Side-chain edits in a minibinder against a DUF302 domain-containing protein

A methionine on a lysine-rich helix marks the modelled binding site on the target, a DUF302 domain-containing protein from Gammaproteobacteria. All structures and binding outcomes here are computational estimates, and none has been measured.

Target sequence: MKTKNILLTTLMSSVLFIASQSAVAAPVNAFMTVASQQSFAETTQAIQEAATNNQMMVMGKIDQAKVMSMTGLKMEGAQSFLIGSPQSGKKLFSMFPAAGAVVPVRLYVWEQNHKTSIGWFNPAEQLTMISPKLQMPGKMLEKKIMNIAAQASRN

Starting binder, 83 residues: SEEDDENADKAADEVNALEQEYLALFKASRVAGGDFDDLERSFRRDARRIMRKYHVDDESQRLLIEMFLATVEAFADEYARQQ

Backbone model:
Amino acid sequence: MKTKNILLTTLMSSVLFIASQSAVAAPVNAFMTVASQQSFAETTQAIQEAATNNQMMVMGKIDQAKVMSMTGLKMEGAQSFLIGSPQSGKKLFSMFPAAGAVVPVRLYVWEQNHKTSIGWFNPAEQLTMISPKLQMPGKMLEKKIMNIAAQASRN
Amino acid sequence: SEEDDENADKAADEVNALEQEYLALFKASRVAGGDFDDLERSFRRDARRIMRKYHVDDESQRLLIEMFLATVEAFADEYARQQ
């Protein structure tokens, strides 16, 4: 009978990445929310005018509660609105096409226990990660999105 | 840097306020039958002054000015179609 030899080789590659285990600043994912002072229907109906008041357009809409009902899930209201500015976007995309991962910004409106909320991710931080030259445009966009959310929620 | 972030935030606040002010002026000028050239020139001057105060680089200044003026152009076209 031949003896069975088992060699266990542990490759310690951790030395190659000691510097890579330095703390990496986690990206701040600022999930912004506003509680609406009005119903889901009133809030969603107000978004179009609120966007226009801030020189932006609703470029798309997704009724997520309707989509989920196709699976048999019954839920309260849930809709997403894509908010953007086509003419400003022309300039932005000509220089930074990767900005399309951030803009148009999605405003999400949902109901829970008959309370309506608006949520979005802060585009200032997302655009800055694409380029430091987008920091100020991103901050300006966030302030416009905040105004839209506040107006649609009557805040 | 933290100082650069604070400057950009302050610049964004002031330029957003300036844009609202000039948008109202552009809309009023269009109703009165005026043109945009004097308002455009004035906006460029005022916007650059704000952004220089906060040390915004020239390329970013140009981008922001052109983004706003493109928006004004779009609203002017929409308003003309409704007349």
């Amino acid at each position: 009978m031949k003896t069975k030899n088992i060699l266990l080789t542990t490759l310690m590659s951790s030395v190659l990445f000691i510097a890579s285990q330095s703390a990496v600043a986690a990206p701040v994912n600022a999930f912004m929310t506003v509680a609406s002072q009005q119903s889901f229907a009133e809030t969603t109906q107000a978004i179009q005018e609120a966007a226009t008041n801030n020189q932006m357009m609703v470029m798309g809409k997704i009724d997520q509660a309707k989509v989920m009902s196709m699976t048999g899930l019954k839920m309260e209201g849930a809709q997403s609105f894509l908010i953007g500015s086509p003419q400003s976007g022309k300039k932005l995309f000509s220089m930074f096409p990767a900005a399309g991962a951030v803009v148009p910004v999605r405003l999400y409106v949902w109901e829970q226990n008959h309370k309506t909320s608006i949520g979005w991710f802060n585009p200032a931080e997302q655009l800055t990660m694409i380029s430091p030259k987008l920091q100020m445009p991103g901050k300006m966009l966030e302030k416009k999105i905040m105004n839209i959310a506040a107006q649609a929620s009557r805040n | 840097s933290e100082e650069d972030d604070e400057n950009a935030d302050k610049a964004a606040d002031e330029v957003n306020a300036l844009e609202q002010e000039y948008l109202a002026l552009f809309k009023a000028s269009r109703v009165a039958g005026g043109d945009f050239d004097d308002l455009e020139r004035s906006f460029r001057r005022d916007a650059r002054r704000i952004m220089r105060k906060y040390h915004v680089d020239d390329e970013s200044q140009r981008l922001l000015i052109e983004m706003f003026l493109a928006t004004v152009e779009a609203f002017a076209d929409e308003y003309a179609r409704q007349q």

That methionine, target M136, initially meets binder A11, V15, M51, V56 and L64. The binder faces the target mainly with helices 1 and 3. Each step edits the baseline, the best design so far, and edits are carried forward only where stated.

Step 1. For the D5→Y, A12→H variant, the interface is predicted to bind far worse. In baseline helix 1, D5 hydrogen-bonds to target Q135 and pairs with K139, while A12 rests against target K139, M140 and K143. The variant cannot be placed reliably, and neither edit can be singled out.

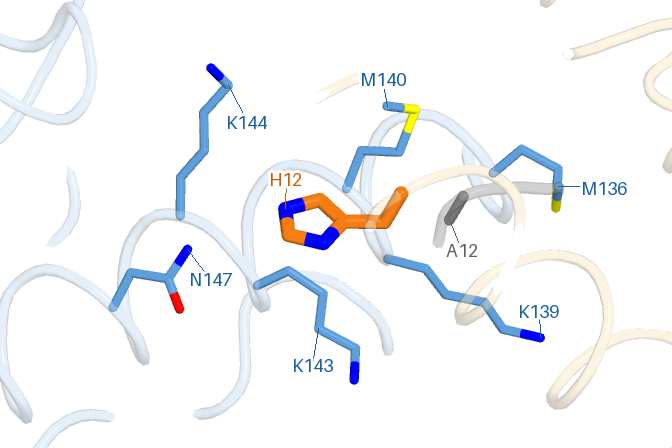
A12→H near target K139, M140 and K143, with the old side chain gray, the new one orange and target residues blue. These views use one predicted model apiece and draw its polar contacts as dashes; only those that persist from model to model count as bonds in the text.

Step 2. Carrying N16→R and E19→R, the binder is expected to attach far less firmly. In baseline helix 1, N16 hydrogen-bonds to the target M140 backbone and E19 forms a salt bridge with target K144. No dependable pose emerges, but repulsion between the arginines and the target's lysines is plausible.

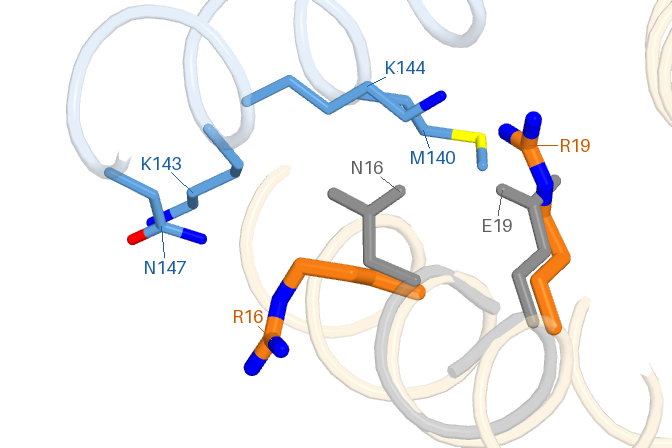
N16→R and E19→R beside target M140, K143 and K144.

Step 3. D4→A with A12→R leaves predicted binding about equally good. Binder D4, in helix 1, only grazes target Q135, and alanine makes no lasting contact. R12 still lies against target K139, M140 and K143, perhaps because it is flexible, although binder D5 and D9 lose their salt bridges.

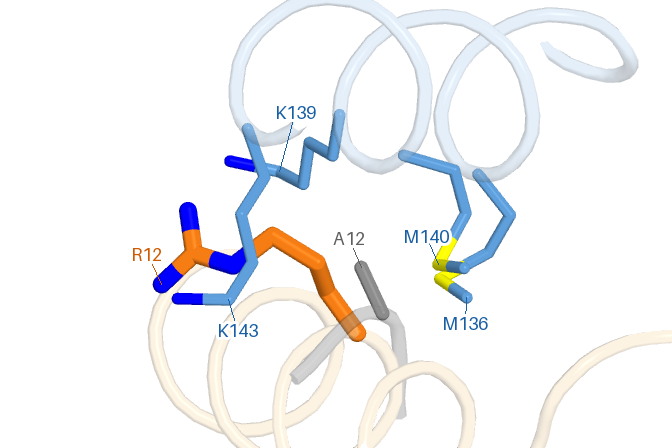
A12→R with target K139, M140 and K143.

Step 4. Computationally, the binder carrying N16→V binds comparably to the baseline. Valine gives up the hydrogen bond to the target M140 backbone but still touches that residue, suggesting that the bond is dispensable.

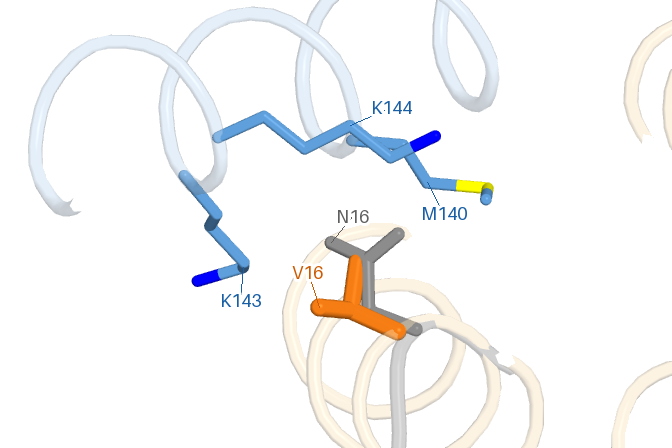
N16→V near target M140, K143 and K144.

Step 5. With A12→W and A74→Q, modelled binding is far looser than the baseline's. Binder A74 normally touches target Q87 from helix 3, and the variant's contacts are uncertain. Tryptophan may not fit where A12 meets the target helix, though the two edits are not separated.

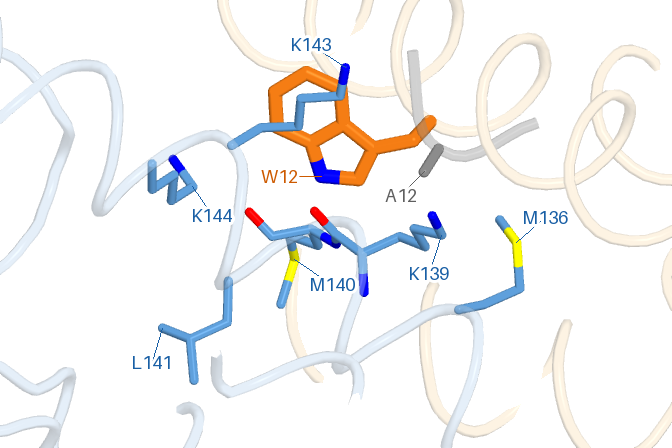
A12→W among target M136, K139, M140 and K143.

Step 6. F75→P is a large predicted regression from the baseline. Binder F75 lies against target Q55, whereas the variant has no trustworthy placement. Proline removes the aromatic ring and may also distort helix 3, since it cannot donate a backbone hydrogen bond.

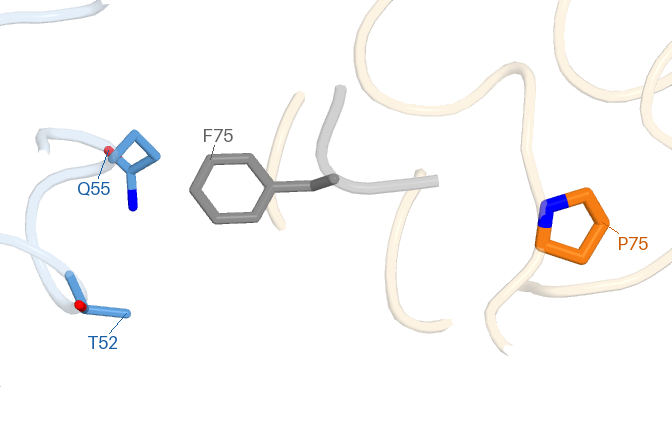
F75→P, laid onto the earlier design's pose, beside target T52 and Q55.

Step 7. For the M67→T variant, the modelled interface binds worse. M67, in binder helix 3, touches target S88 and K91 and hydrogen-bonds to S88 through its backbone. Threonine keeps only the packing against S88, and binder D5 and D9 lose their salt bridges. Methionine's reach may help seat the whole binder.

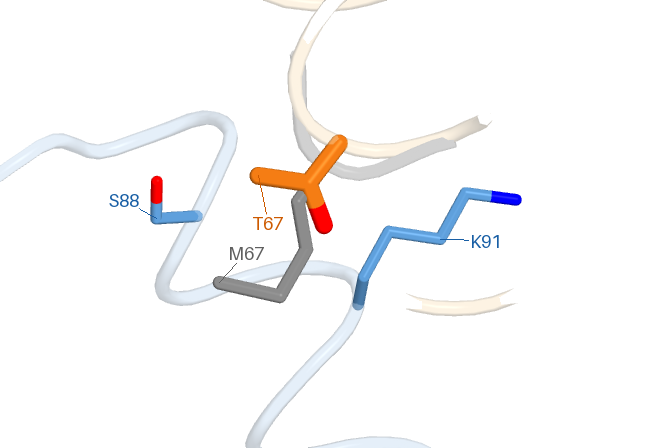
M67→T with target S88 and K91.

Step 8. Carrying A12→E, the binder is predicted to attach far less firmly. Alanine's seat against target K139, M140 and K143 gives way to an unresolved pose. The neighbouring lysines apparently do not make this a site for an acid, perhaps because partly burying a carboxylate is costly.

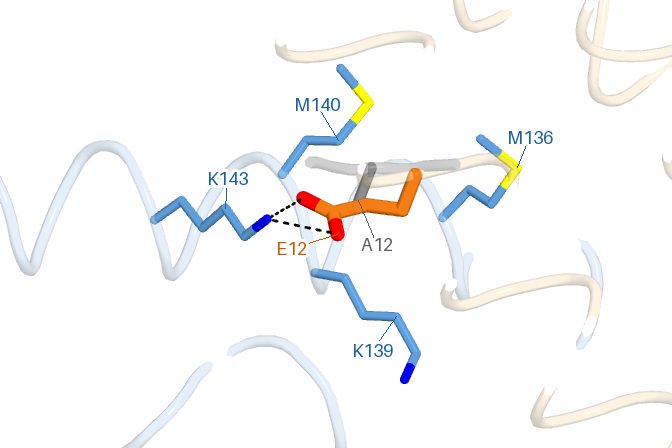
A12→E beside target K139, M140 and K143.

Step 9. A12→F leaves a far weaker binder by prediction. No reliable contacts replace alanine's packing against the target helix. Since arginine is tolerated in step 3, the rigid ring is a likelier obstacle than size alone.

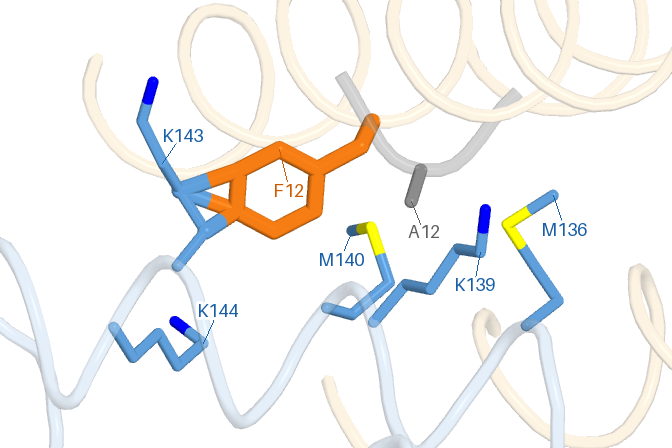
A12→F near target M136, K139, M140 and K143.

Step 10. Computationally, the binder carrying A12→Y and T71→S compares very unfavorably with the baseline. There, T71 in helix 3 hydrogen-bonds to target S88, but the variant is too uncertain to show whether serine does. The result fits the other rings tried at binder position 12, although T71→S may contribute.

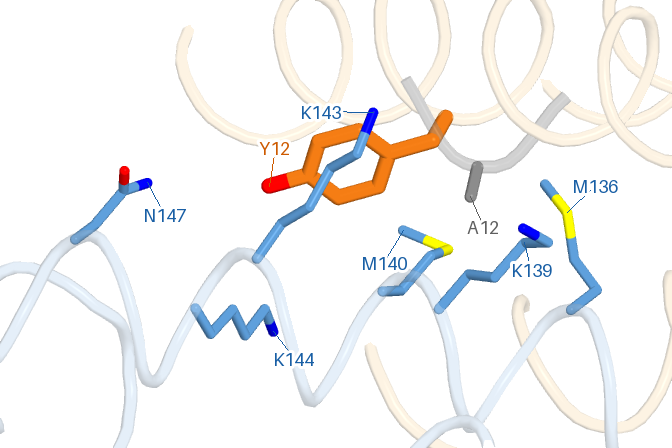
A12→Y with target K139, M140, K143 and K144.

Step 11. With A11→L and L63→A, binding is expected to be looser than the baseline's. Binder A11 in helix 1 touches target M136, and binder L63 in helix 3 covers target K91, M95 and F96. The variant lacks a dependable pose, so crowding at the first site and lost nonpolar contact at the second both remain possible.

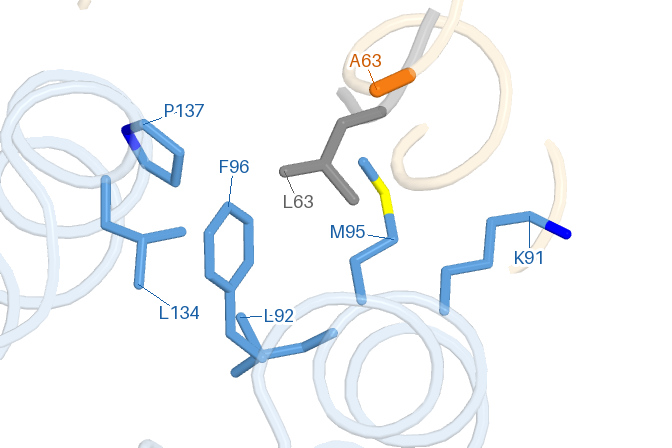
L63→A among target K91, L92, M95 and F96.

Step 12. L64→V is a large predicted improvement and enters the baseline. Valine meets the same target residues from helix 3 as leucine does: M136, P137 and M140. Binder M67 gains contact with target P137, while binder T71 trades its hydrogen bond to target S88 for packing. The shorter side chain may let the helix settle better, but the contacts do not explain so large a gain.

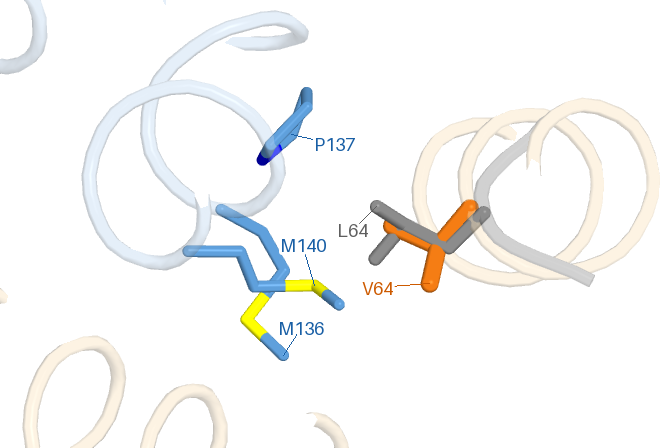
L64→V against target M136, P137 and M140.

Step 13. For the S60→H variant, the interface is computed to bind far worse. S60, in binder helix 3, hydrogen-bonds to the target K133 backbone. Histidine keeps that bond, adds one to the target P132 backbone and presses against K133 and M136. However, binder V15 loses target M136 and binder E59 loses target M95, so the ring may displace other parts of the interface.

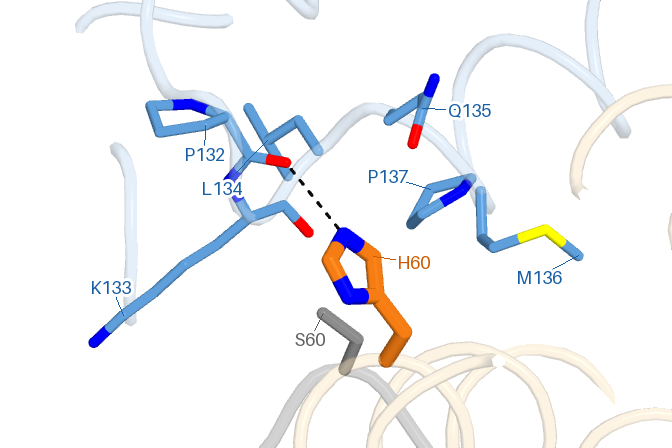
S60→H near target P132, K133 and M136.

Step 14. Carrying Q20→R and S60→T, the binder is predicted to attach more firmly, and both edits are kept. In helix 1, R20 loses glutamine's hydrogen bond to target Q55 and only brushes it. T60 retains the bond to the target K133 backbone and adds contact with P137. Threonine's extra methyl may suit that nonpolar ring, but neither edit can be credited alone.

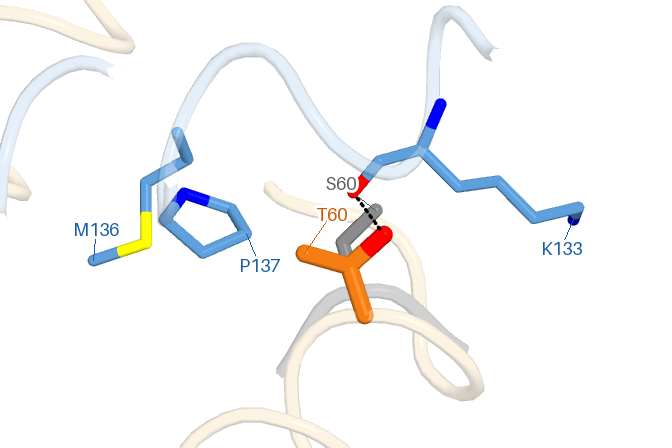
S60→T beside target K133, M136 and P137.

Step 15. F68→V leaves a stronger predicted binder and joins the baseline. F68, in helix 3, has no persistent target contact, and valine only skims target M140. The benefit seems indirect: binder V56 and V64 regain target M136, and binder T71 reaches target Q55, as though removing the ring lets the binder sit closer.

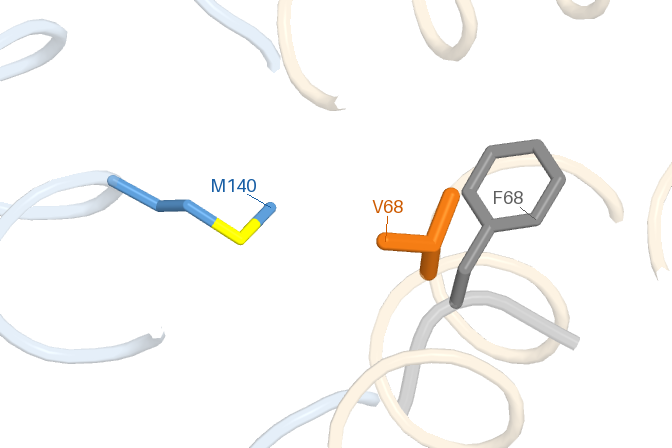
F68→V with target M140.

Step 16. Computationally, the binder carrying E19→P binds less favorably than the baseline. The salt bridge to target K144 disappears, and proline scarcely reaches target Q55. Binder L23 also loses target Q55. The missing charge and possible distortion of helix 1 may outweigh the contacts gained elsewhere.

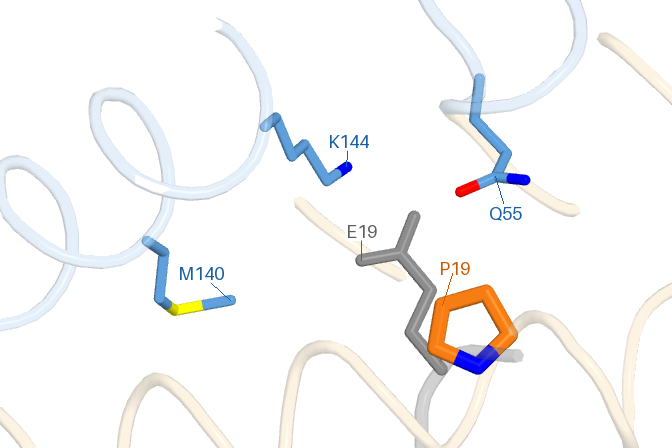
E19→P near target Q55, M140 and K144.

Step 17. With V15→M and N16→L, expected binding is on par with the baseline, which stays unchanged. In helix 1, M15 keeps valine's contact with target M140 but loses M136. L16 forgoes asparagine's hydrogen bond and lies along target M140, K143 and K144. These gains and losses may cancel.

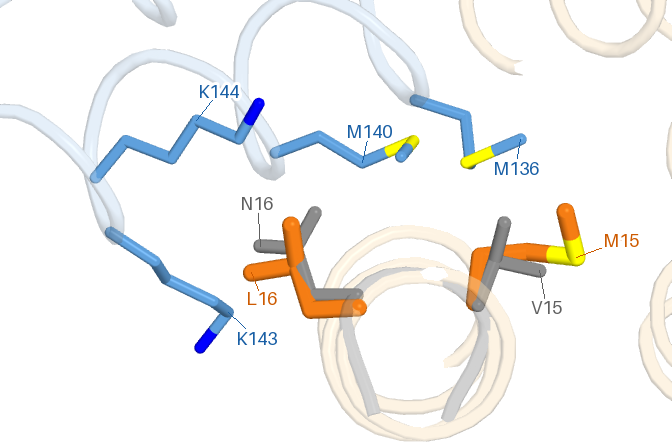
V15→M and N16→L beside target M136, M140, K143 and K144.

The best design overall is that of step 15. It carries Q20→R, S60→T, L64→V and F68→V, and is predicted to bind far better than the start.

Final binder: SEEDDENADKAADEVNALEREYLALFKASRVAGGDFDDLERSFRRDARRIMRKYHVDDETQRLVIEMVLATVEAFADEYARQQ

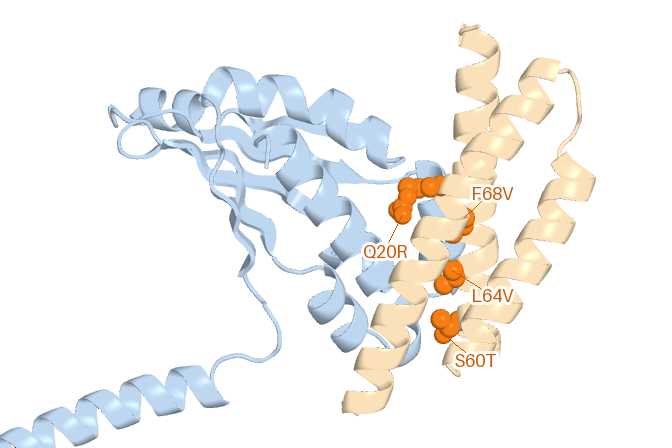
The whole final complex, with the target pale blue, the binder pale orange and side chains that differ from the start as orange spheres.

The predictions favor a binder that covers target M136, P137 and M140 with compact nonpolar side chains. Valine at binder position 64 gives the clearest gain, and valine is also preferred to phenylalanine at 68, with A11, A12 and V15 covering the methionines from helix 1. Position 60 suits a small hydroxyl side chain directed at the target K133 backbone.

Around this core, the favored binder keeps acidic D5, D9, D13 and E19 opposite target K139, K143 and K144. It also keeps larger nonpolar residues along helix 3: L63 against target M95 and F96, M67 against target S88 and L92, and F75 against target T52, Q55 and M56. Not all of these are tested individually. Binder position 16 tolerates aliphatic replacements without clear gain. The predictions disfavor rings or glutamate at 12, histidine at 60, threonine at 67, paired arginines at 16 and 19, and proline at helical positions 19 and 75.